Shaping a minibinder for chloramphenicol acetyltransferase

An exposed protein strand offers backbone hydrogen bonds, but water can make those too, so a binder has to supply both matching geometry and side chains that fit. That is the problem at this site on a gammaproteobacterial chloramphenicol acetyltransferase, where the N-terminal strand runs into a loop rich in small and nonpolar residues, with charged groups nearby.

Target sequence: MFTEVGKFTSIAAAVRINPSNHPWWRPTLHHFTYRPGKYGLGENPSVLDDEVFSWREEDKVVIGHDVWIGHGAIILPGVTVGNGSIIGAGSVVTKDVPAYSIVVGNPARVLRPRFEDDSFGPRLEALAWWNWNDEQIAMALPLFQKDTREFLAYFENMQ

Starting binder, 93 residues: GYTIPEIHSRAPRIIPNVDDDEPPTDEDLAEHEAEARQLYADKYGPGIAINVTAEQDDDGNVTFFVRPADSDDPDGEGSLNVLFAYPTDDADR

A model of the two together, with the target as the first chain:
Amino acid sequence: MFTEVGKFTSIAAAVRINPSNHPWWRPTLHHFTYRPGKYGLGENPSVLDDEVFSWREEDKVVIGHDVWIGHGAIILPGVTVGNGSIIGAGSVVTKDVPAYSIVVGNPARVLRPRFEDDSFGPRLEALAWWNWNDEQIAMALPLFQKDTREFLAYFENMQ
Amino acid sequence: GYTIPEIHSRAPRIIPNVDDDEPPTDEDLAEHEAEARQLYADKYGPGIAINVTAEQDDDGNVTFFVRPADSDDPDGEGSLNVLFAYPTDDADR
């Protein structure tokens, strides 16, 4: 499994990301068909099942910037979690999560946008503040502590 | 994948595939460090002088903190954290 996690993303305890799938097309779901050495089957270094491990490698998970993943959430293989989204605690994320949305449940569904004003997400994306250098972030701290409308008004008008 | 330790860092993170169910040996850790250095070069380009430090938690997970040699902040600009998550004998097999 391979997972990329963006900048400023918070992952709470007990989260699972990209749990491995079993080969549903085979006559058995069992481990022994792709890890036979573990069960004393076949020759010991005969880890020759490129099919299952190559298939799993195709299901990369990408978690964006400024994401909050709540306690005990599960992110299934192949999912992209958009920037600025929130994954509710204990949720099972089976499909891509739109940027700046809050999802909850099993399977997870969009509960609501993160912001009442749906222009805020795209405008934060355009600023891409997570790419600012450390000095810019530190100088901007007072504005990060304000509400998003005030933050956007300040930084969009300075340009 | 495995249970991920709590993360609150501002640096980007890569969680590579770990094929081994056993705790890492010293040889495994050396290979993981080399992989972390390569992942850094892939992301930011070769030829950057870097420092690498590592932490291992009680569950056997190992995080390599790769940062520019002139930085003292593992979560600062130009950093990359590489987490090798290991199972401790749970149902994730």
């Amino acid at each position: 499994m391979f997972t990329e996690v963006g900048k400023f993303t918070s992952i709470a305890a007990a989260v699972r990301i990209n749990p491995s799938n079993h080969p549903w097309w085979r006559p058995t779901l069992h481990h022994f068909t792709y890890r036979p050495g573990k069960y004393g089957l076949g020759e010991n270094p005969s880890v020759l099942d490129d099919e299952v491990f190559s298939w799993r490698e195709e299901d990369k998970v990408v978690i964006g910037h400024d994401v909050w993943i709540g306690h005990g959430a599960i992110i299934l293989p192949g999912v992209t979690v958009g920037n600025g989204s929130i994954i509710g605690a204990g949720s099972v994320v089976t499909k891509d999560v739109p940027a700046y949305s809050i999802v909850v449940g099993n399977p997870a569904r969009v509960l609501r946008p993160r912001f009442e004003d749906d222009s805020f997400g795209p405008r934060l994306e355009a600023l891409a503040w997570w790419n600012w250098n450390d000095e810019q972030i530190a100088m901007a701290l007072p504005l990060f502590q304000k509400d998003t409308r005030e933050f956007l008004a300040y930084f969009e008008n300075m340009q | 994948g495995y249970t991920i330790p709590e993360i609150h860092s501002r640096a980007p993170r890569i969680i590579p595939n770990v094929d081994d169910d056993e705790p890492p040996t010293d040889e495994d850790l050396a290979e993981h460090e080399a992989e972390a250095r390569q992942l850094y070069a892939d992301k930011y380009g070769p030829g950057i002088a870097i420092n690498v430090t590592a932490e291992q938690d009680d569950d056997g997970n190992v995080t390599f903190f790769v940062r520019p040699a002139d930085s003292d902040d593992p979560d600062g600009e130009g950093s990359l954290n590489v987490l090798f998550a290991y199972p401790t004998d749970d149902a994730d097999r």

Every structure and outcome here comes from computation, and none from the bench. At the start, binder residues 13 to 15 pair with the target strand, while Ile4, Ile7 and Arg10 follow the target loop. Each step changes the binder and compares it with the reference, the best design so far. Residues belong to the binder unless marked as the target's.

Does A91D leave binding increased, decreased or unchanged? Prediction: unchanged. Neither alanine nor aspartate makes steady contact from this position in the C-terminal tail. Neighboring Asp92 loses its salt bridge to target Arg16 at no evident cost, and the starting design remains the reference.

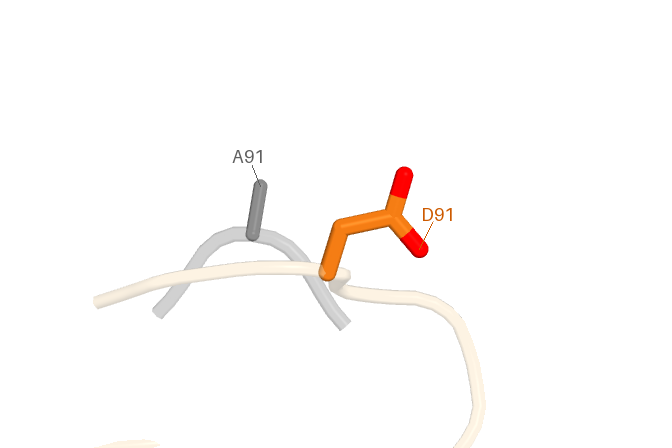
A91D, with no target residue near enough to draw; close-ups show the old side chain in gray, the new in orange and target residues in blue. Only one of the repeated predictions is pictured each time, with dashes for its possible hydrogen bonds; a bond that most other predictions lack is treated as absent in the text.

Is R13V beneficial, detrimental or neutral? Prediction: beneficial. Both residues hydrogen-bond backbone to backbone with target Val5 and rest against it, and Ile4 now also reaches target Ile11. Valine branches at its beta carbon, a shape that favors strands, so it may steady the pairing while giving Val5 a compact nonpolar neighbor. This variant becomes the reference.

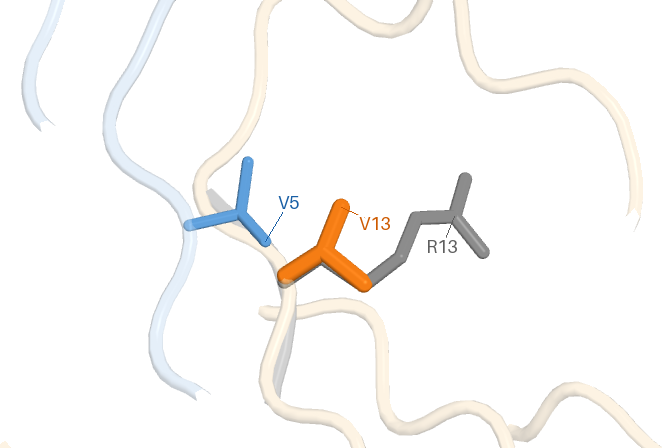
R13V beside target Val5.

How would G1H, R10G and R93S together change the interaction? Prediction: they would weaken it greatly. The variant cannot be placed on the target with confidence. In the reference, Gly1 only grazes the target, whereas Arg10 bonds to the backbone of target Phe8, lies against that residue and forms a salt bridge with target Asp134. Arg93 contacts target His31 and Tyr34. Losing Arg10 is a plausible cause, but the three changes cannot be separated.

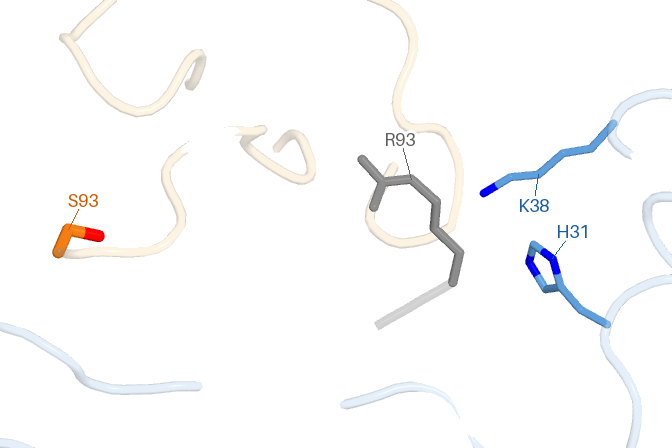
R93S with target His31 and Lys38, the variant overlaid on the earlier design's pose.

Where should E6Y rank against the reference? Prediction: below it. Glu6 lies against target Ala12 and Ala13, while tyrosine trades Ala13 for target Ile11. Elsewhere, Ile4 loses target Ile11, Asp19 loses target Phe53, and Arg93 no longer rests on target His31. The bulky ring may disturb how this loop sits.

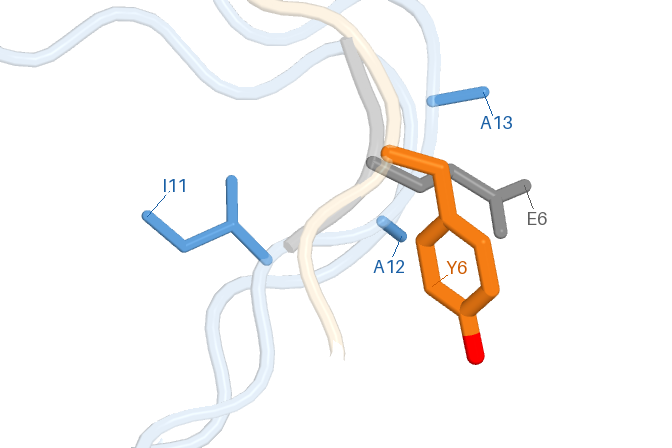
E6Y near target Ile11, Ala12 and Ala13.

Is binding increased, decreased or unchanged with E6L? Prediction: decreased. Leucine keeps only target Ala12, and the same Asp19 and Arg93 contacts disappear. Both replacements give up target Ala13, which suggests that glutamate's flexible, polar side chain suits this spot better than added hydrophobic surface. Glu6 stays.

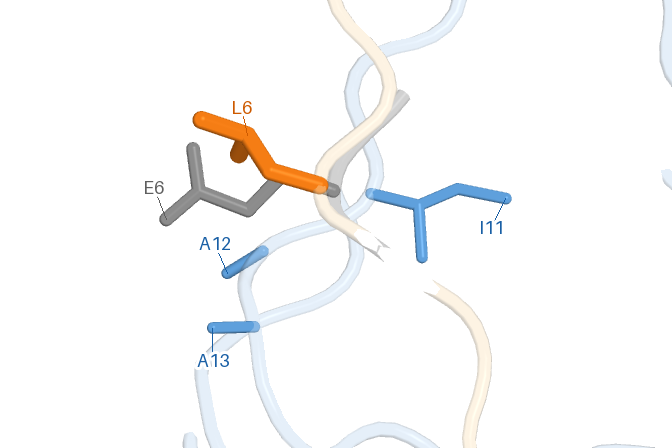
E6L near target Ile11, Ala12 and Ala13.

Which label fits T3L, F65Y and A91D together: beneficial, detrimental or neutral? Prediction: beneficial. Leu3 keeps threonine's contact with target Ala14 but gives up a hydrogen bond to target Arg16. Asp91 now makes a backbone hydrogen bond to target His31, and position 65 has no steady target contact either way. A91D did little alone in the starting design, and no single change can claim the gain. All three enter the reference.

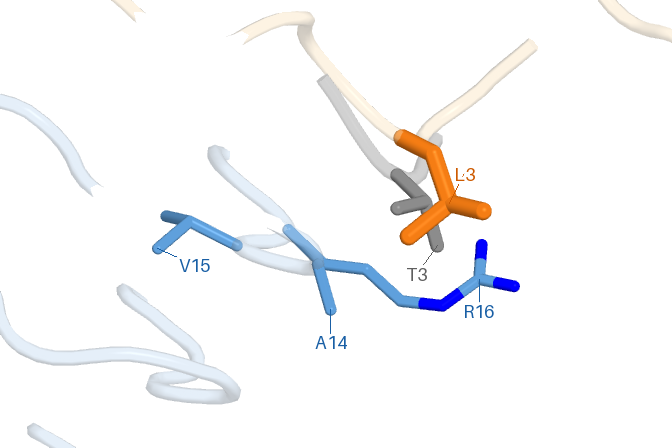
T3L beside target Ala14, Val15 and Arg16.

What would Y2N, A11D and E77R together do to the interaction? Prediction: they likely wouldn't change it. Asn2 loses tyrosine's hydrogen bond to target Ser20, and position 11 stays at the fringe. Arg77 removes a negative charge near target Asp134 but also loses contact with target Asn133. These effects may be small or may cancel, and none of the changes is kept.

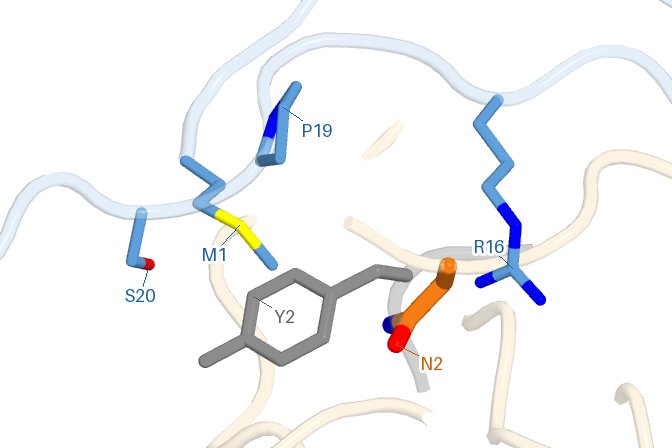
Y2N with target Met1, Arg16, Pro19 and Ser20.

How does V18I rank against the reference? Prediction: level with it. Neither side chain touches the target steadily, so the extra carbon seems to have nothing to engage. Val18 stays.

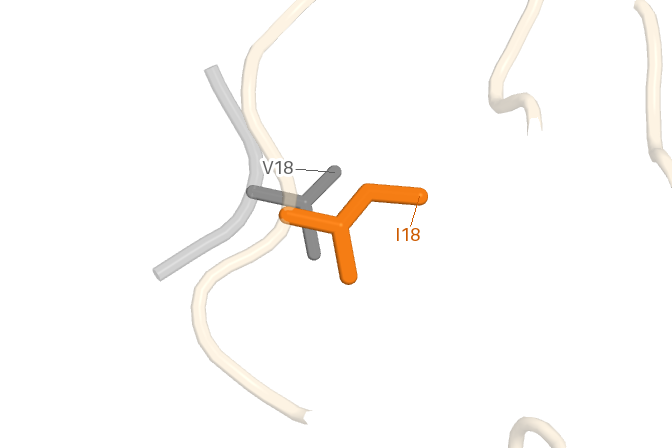
V18I, with no target residue close enough to draw.

Does L3E increase binding, decrease it or leave it unchanged? Prediction: unchanged. Glutamate keeps the contact with target Ala14 and also lies against target Arg16, though without a salt bridge. Position 3 apparently accepts a charged residue as readily as leucine, which is retained.

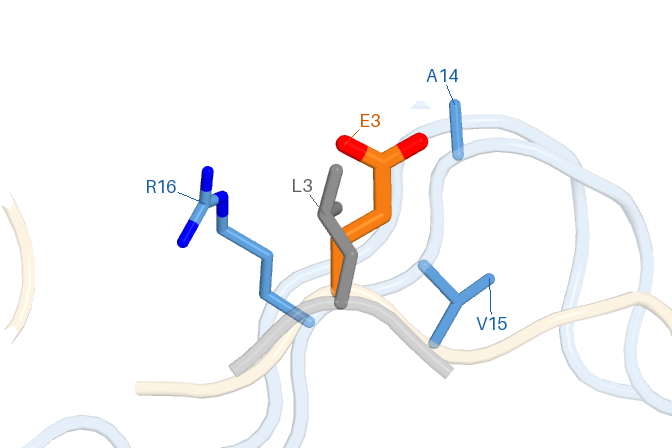
L3E beside target Ala14, Val15 and Arg16.

Is I15V best called beneficial, detrimental or neutral? Prediction: detrimental. Valine preserves both the backbone hydrogen bond and the side-chain contact with target Thr3, so the contacts do not explain the drop. Being one carbon shorter, it may fill the space between the strands less well.

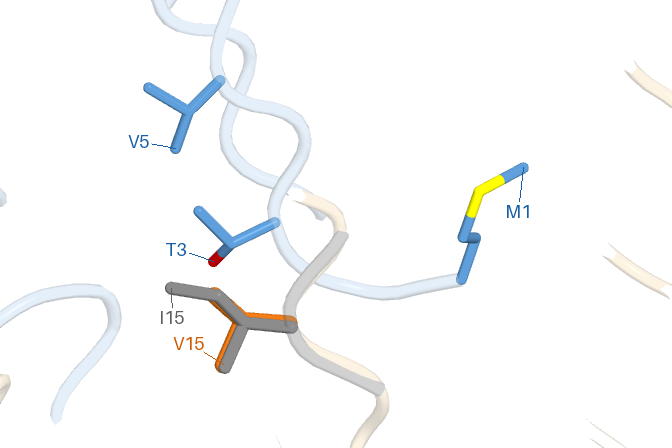
I15V facing target Met1, Thr3 and Val5.

How would L3Y, D21Y and D92A together affect the interaction? Prediction: they would weaken it. Tyr3 touches target Ala14 and Arg16, but Tyr21 forfeits the salt bridge to target Lys38, and Ala92 loses hydrogen bonds to target His22 and Arg56. Glu6 also slips off target Ala13. New hydrogen bonds from His8, Ser9 and Asn17 evidently do not compensate, though the cost cannot be assigned to one change.

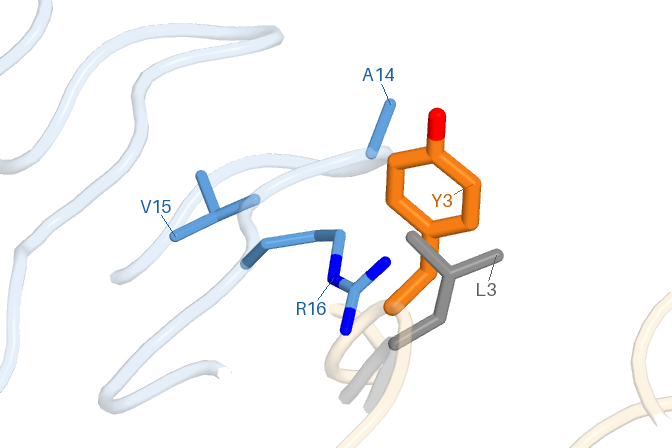
L3Y beside target Ala14, Val15 and Arg16.

Where does V13A fall relative to the reference? Prediction: far below it. Alanine still bonds to and touches target Val5, so the pattern of contacts hides the difference. With only a methyl group, it probably covers less of Val5, and it is less inclined to form a strand. Valine's advantage over arginine thus seems to involve shape, since shrinking further is costly.

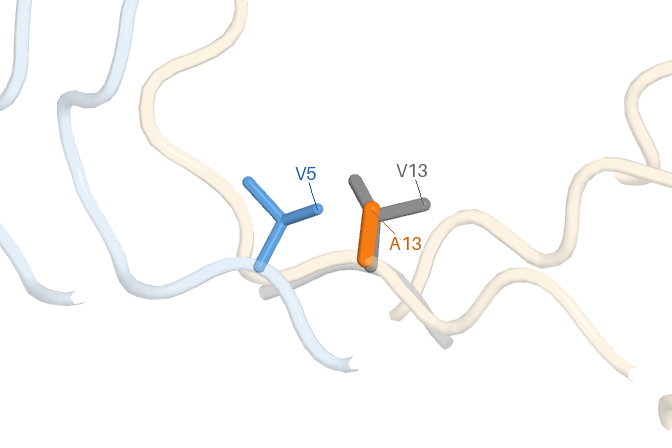
V13A beside target Val5.

With A11F, is binding increased, decreased or unchanged? Prediction: decreased. The ring gains only glancing contact with target Gly6 and Lys7. Meanwhile Arg10 loses its backbone hydrogen bond to target Phe8, Ser9 takes up one instead, and His8 bonds to target Ser10. The large side chain may push the loop into a less favorable arrangement.

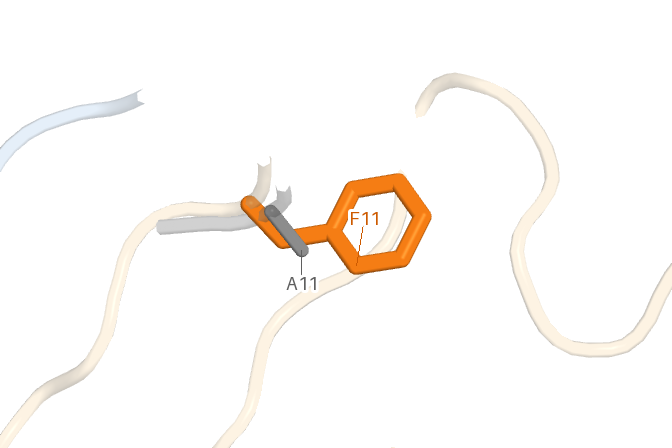
A11F, with no target residue within drawing range.

Does P16I count as beneficial, detrimental or neutral? Prediction: beneficial. Proline only brushes target Met1 and Phe2, whereas isoleucine settles against Phe2. Ile15 gains target Val5, and Asn17 hydrogen-bonds to the backbones of target Met1 and Ile17. Proline lacks an amide hydrogen and fits poorly in strands, so a branched nonpolar replacement plausibly lets the pairing extend. This is the new reference.

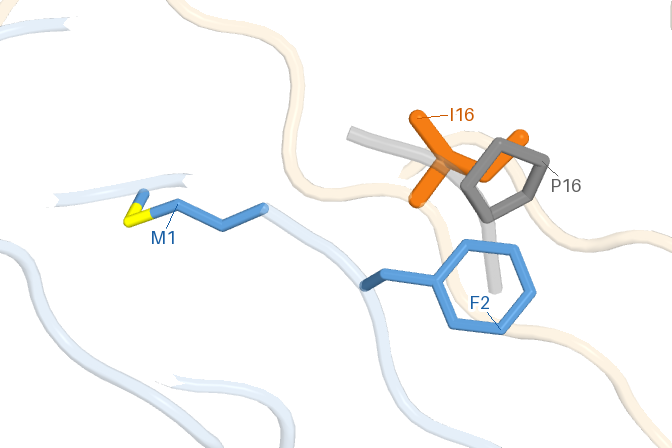
P16I beside target Met1 and Phe2.

How would L3Y alone change the interaction? Prediction: it likely wouldn't. Leu3 now touches target Ala14 and Arg16, and tyrosine keeps only Ala14. This hints that the earlier setback involving L3Y came from its companions, although the reference has changed since. Leu3 stays.

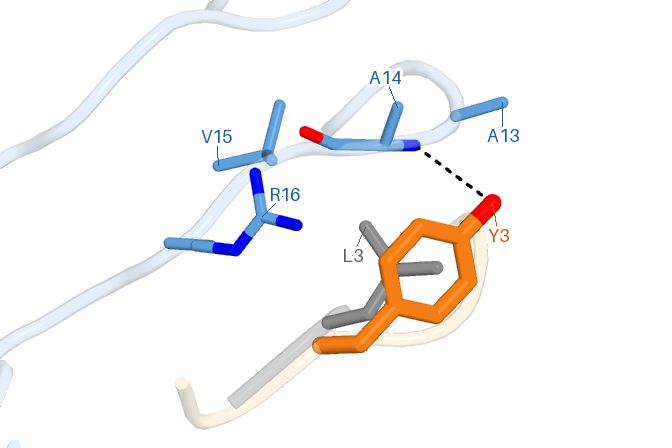
L3Y with target Ala13, Ala14, Val15 and Arg16.

How should the variant with V13T, D19E and D92P be ranked? Prediction: level with the reference. Threonine, beta-branched like valine, keeps both interactions with target Val5. Glu19 retains aspartate's contacts with target Arg35, Phe53 and Arg56 and adds a salt bridge to Arg35, while Pro92 gains a backbone hydrogen bond to target His31. The result fits a preference for branching at position 13, though offsetting effects are possible. None is carried forward.

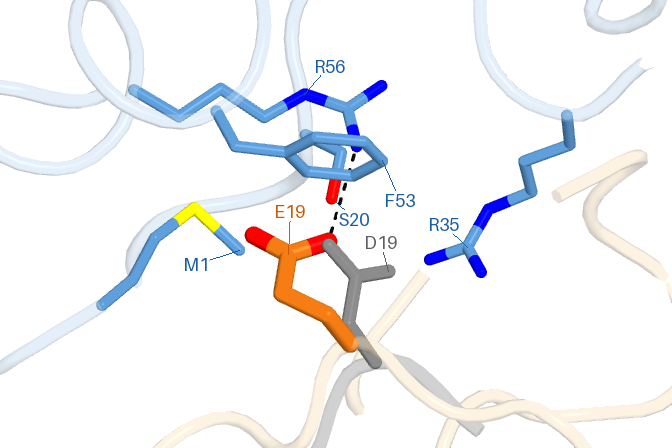
D19E among target Met1, Ser20, Arg35, Phe53 and Arg56.

Do D19E, D21Y and P87D together leave binding increased, decreased or unchanged? Prediction: unchanged. Glu19 again adds the salt bridge to target Arg35, Tyr21 loses the one to target Lys38, and position 87 has no steady contact before or after. One ion pair may replace the other, or both may matter little. The reference stands.

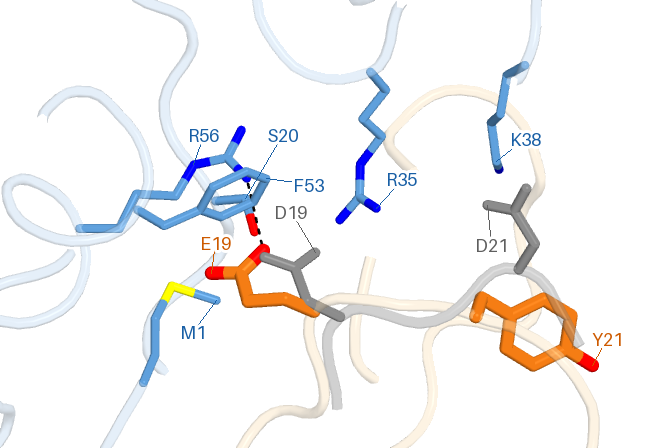
D19E and D21Y with target Met1, Ser20, Arg35, Lys38, Phe53 and Arg56.

The best design overall carries T3L, R13V, P16I, F65Y and A91D. It is predicted to bind far better than the start, with a confidently modelled interface.

Final binder: GYLIPEIHSRAPVIIINVDDDEPPTDEDLAEHEAEARQLYADKYGPGIAINVTAEQDDDGNVTFYVRPADSDDPDGEGSLNVLFAYPTDDDDR

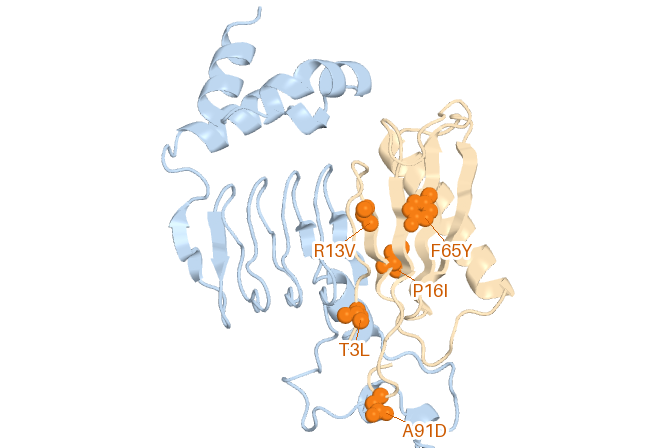
The final complex, with the target in pale blue, the binder in pale orange and side chains that differ from the start as orange spheres.

For this target, the predictions favor a binder strand that pairs with target Met1 through Val5 and carries branched, nonpolar side chains: valine at 13 and isoleucine at 15 and 16, alongside Ile14 against target Phe2. Along the target loop, they favor glutamate at 6 and support keeping Ile4, Ile7 and Arg10, which all make backbone hydrogen bonds there, though none was changed on its own. Acidic residues at 19 and 21 complement target Arg56 and Lys38, but extra salt bridges brought no clear predicted gain. Position 3 tolerates varied chemistry.

The predictions argue against trimming the side chains at 13 or 15, leaving proline at 16, or placing large hydrophobic residues at 6 or 11. The clearest modelled gains come from side chains that suit the paired strand and fit closely against the target.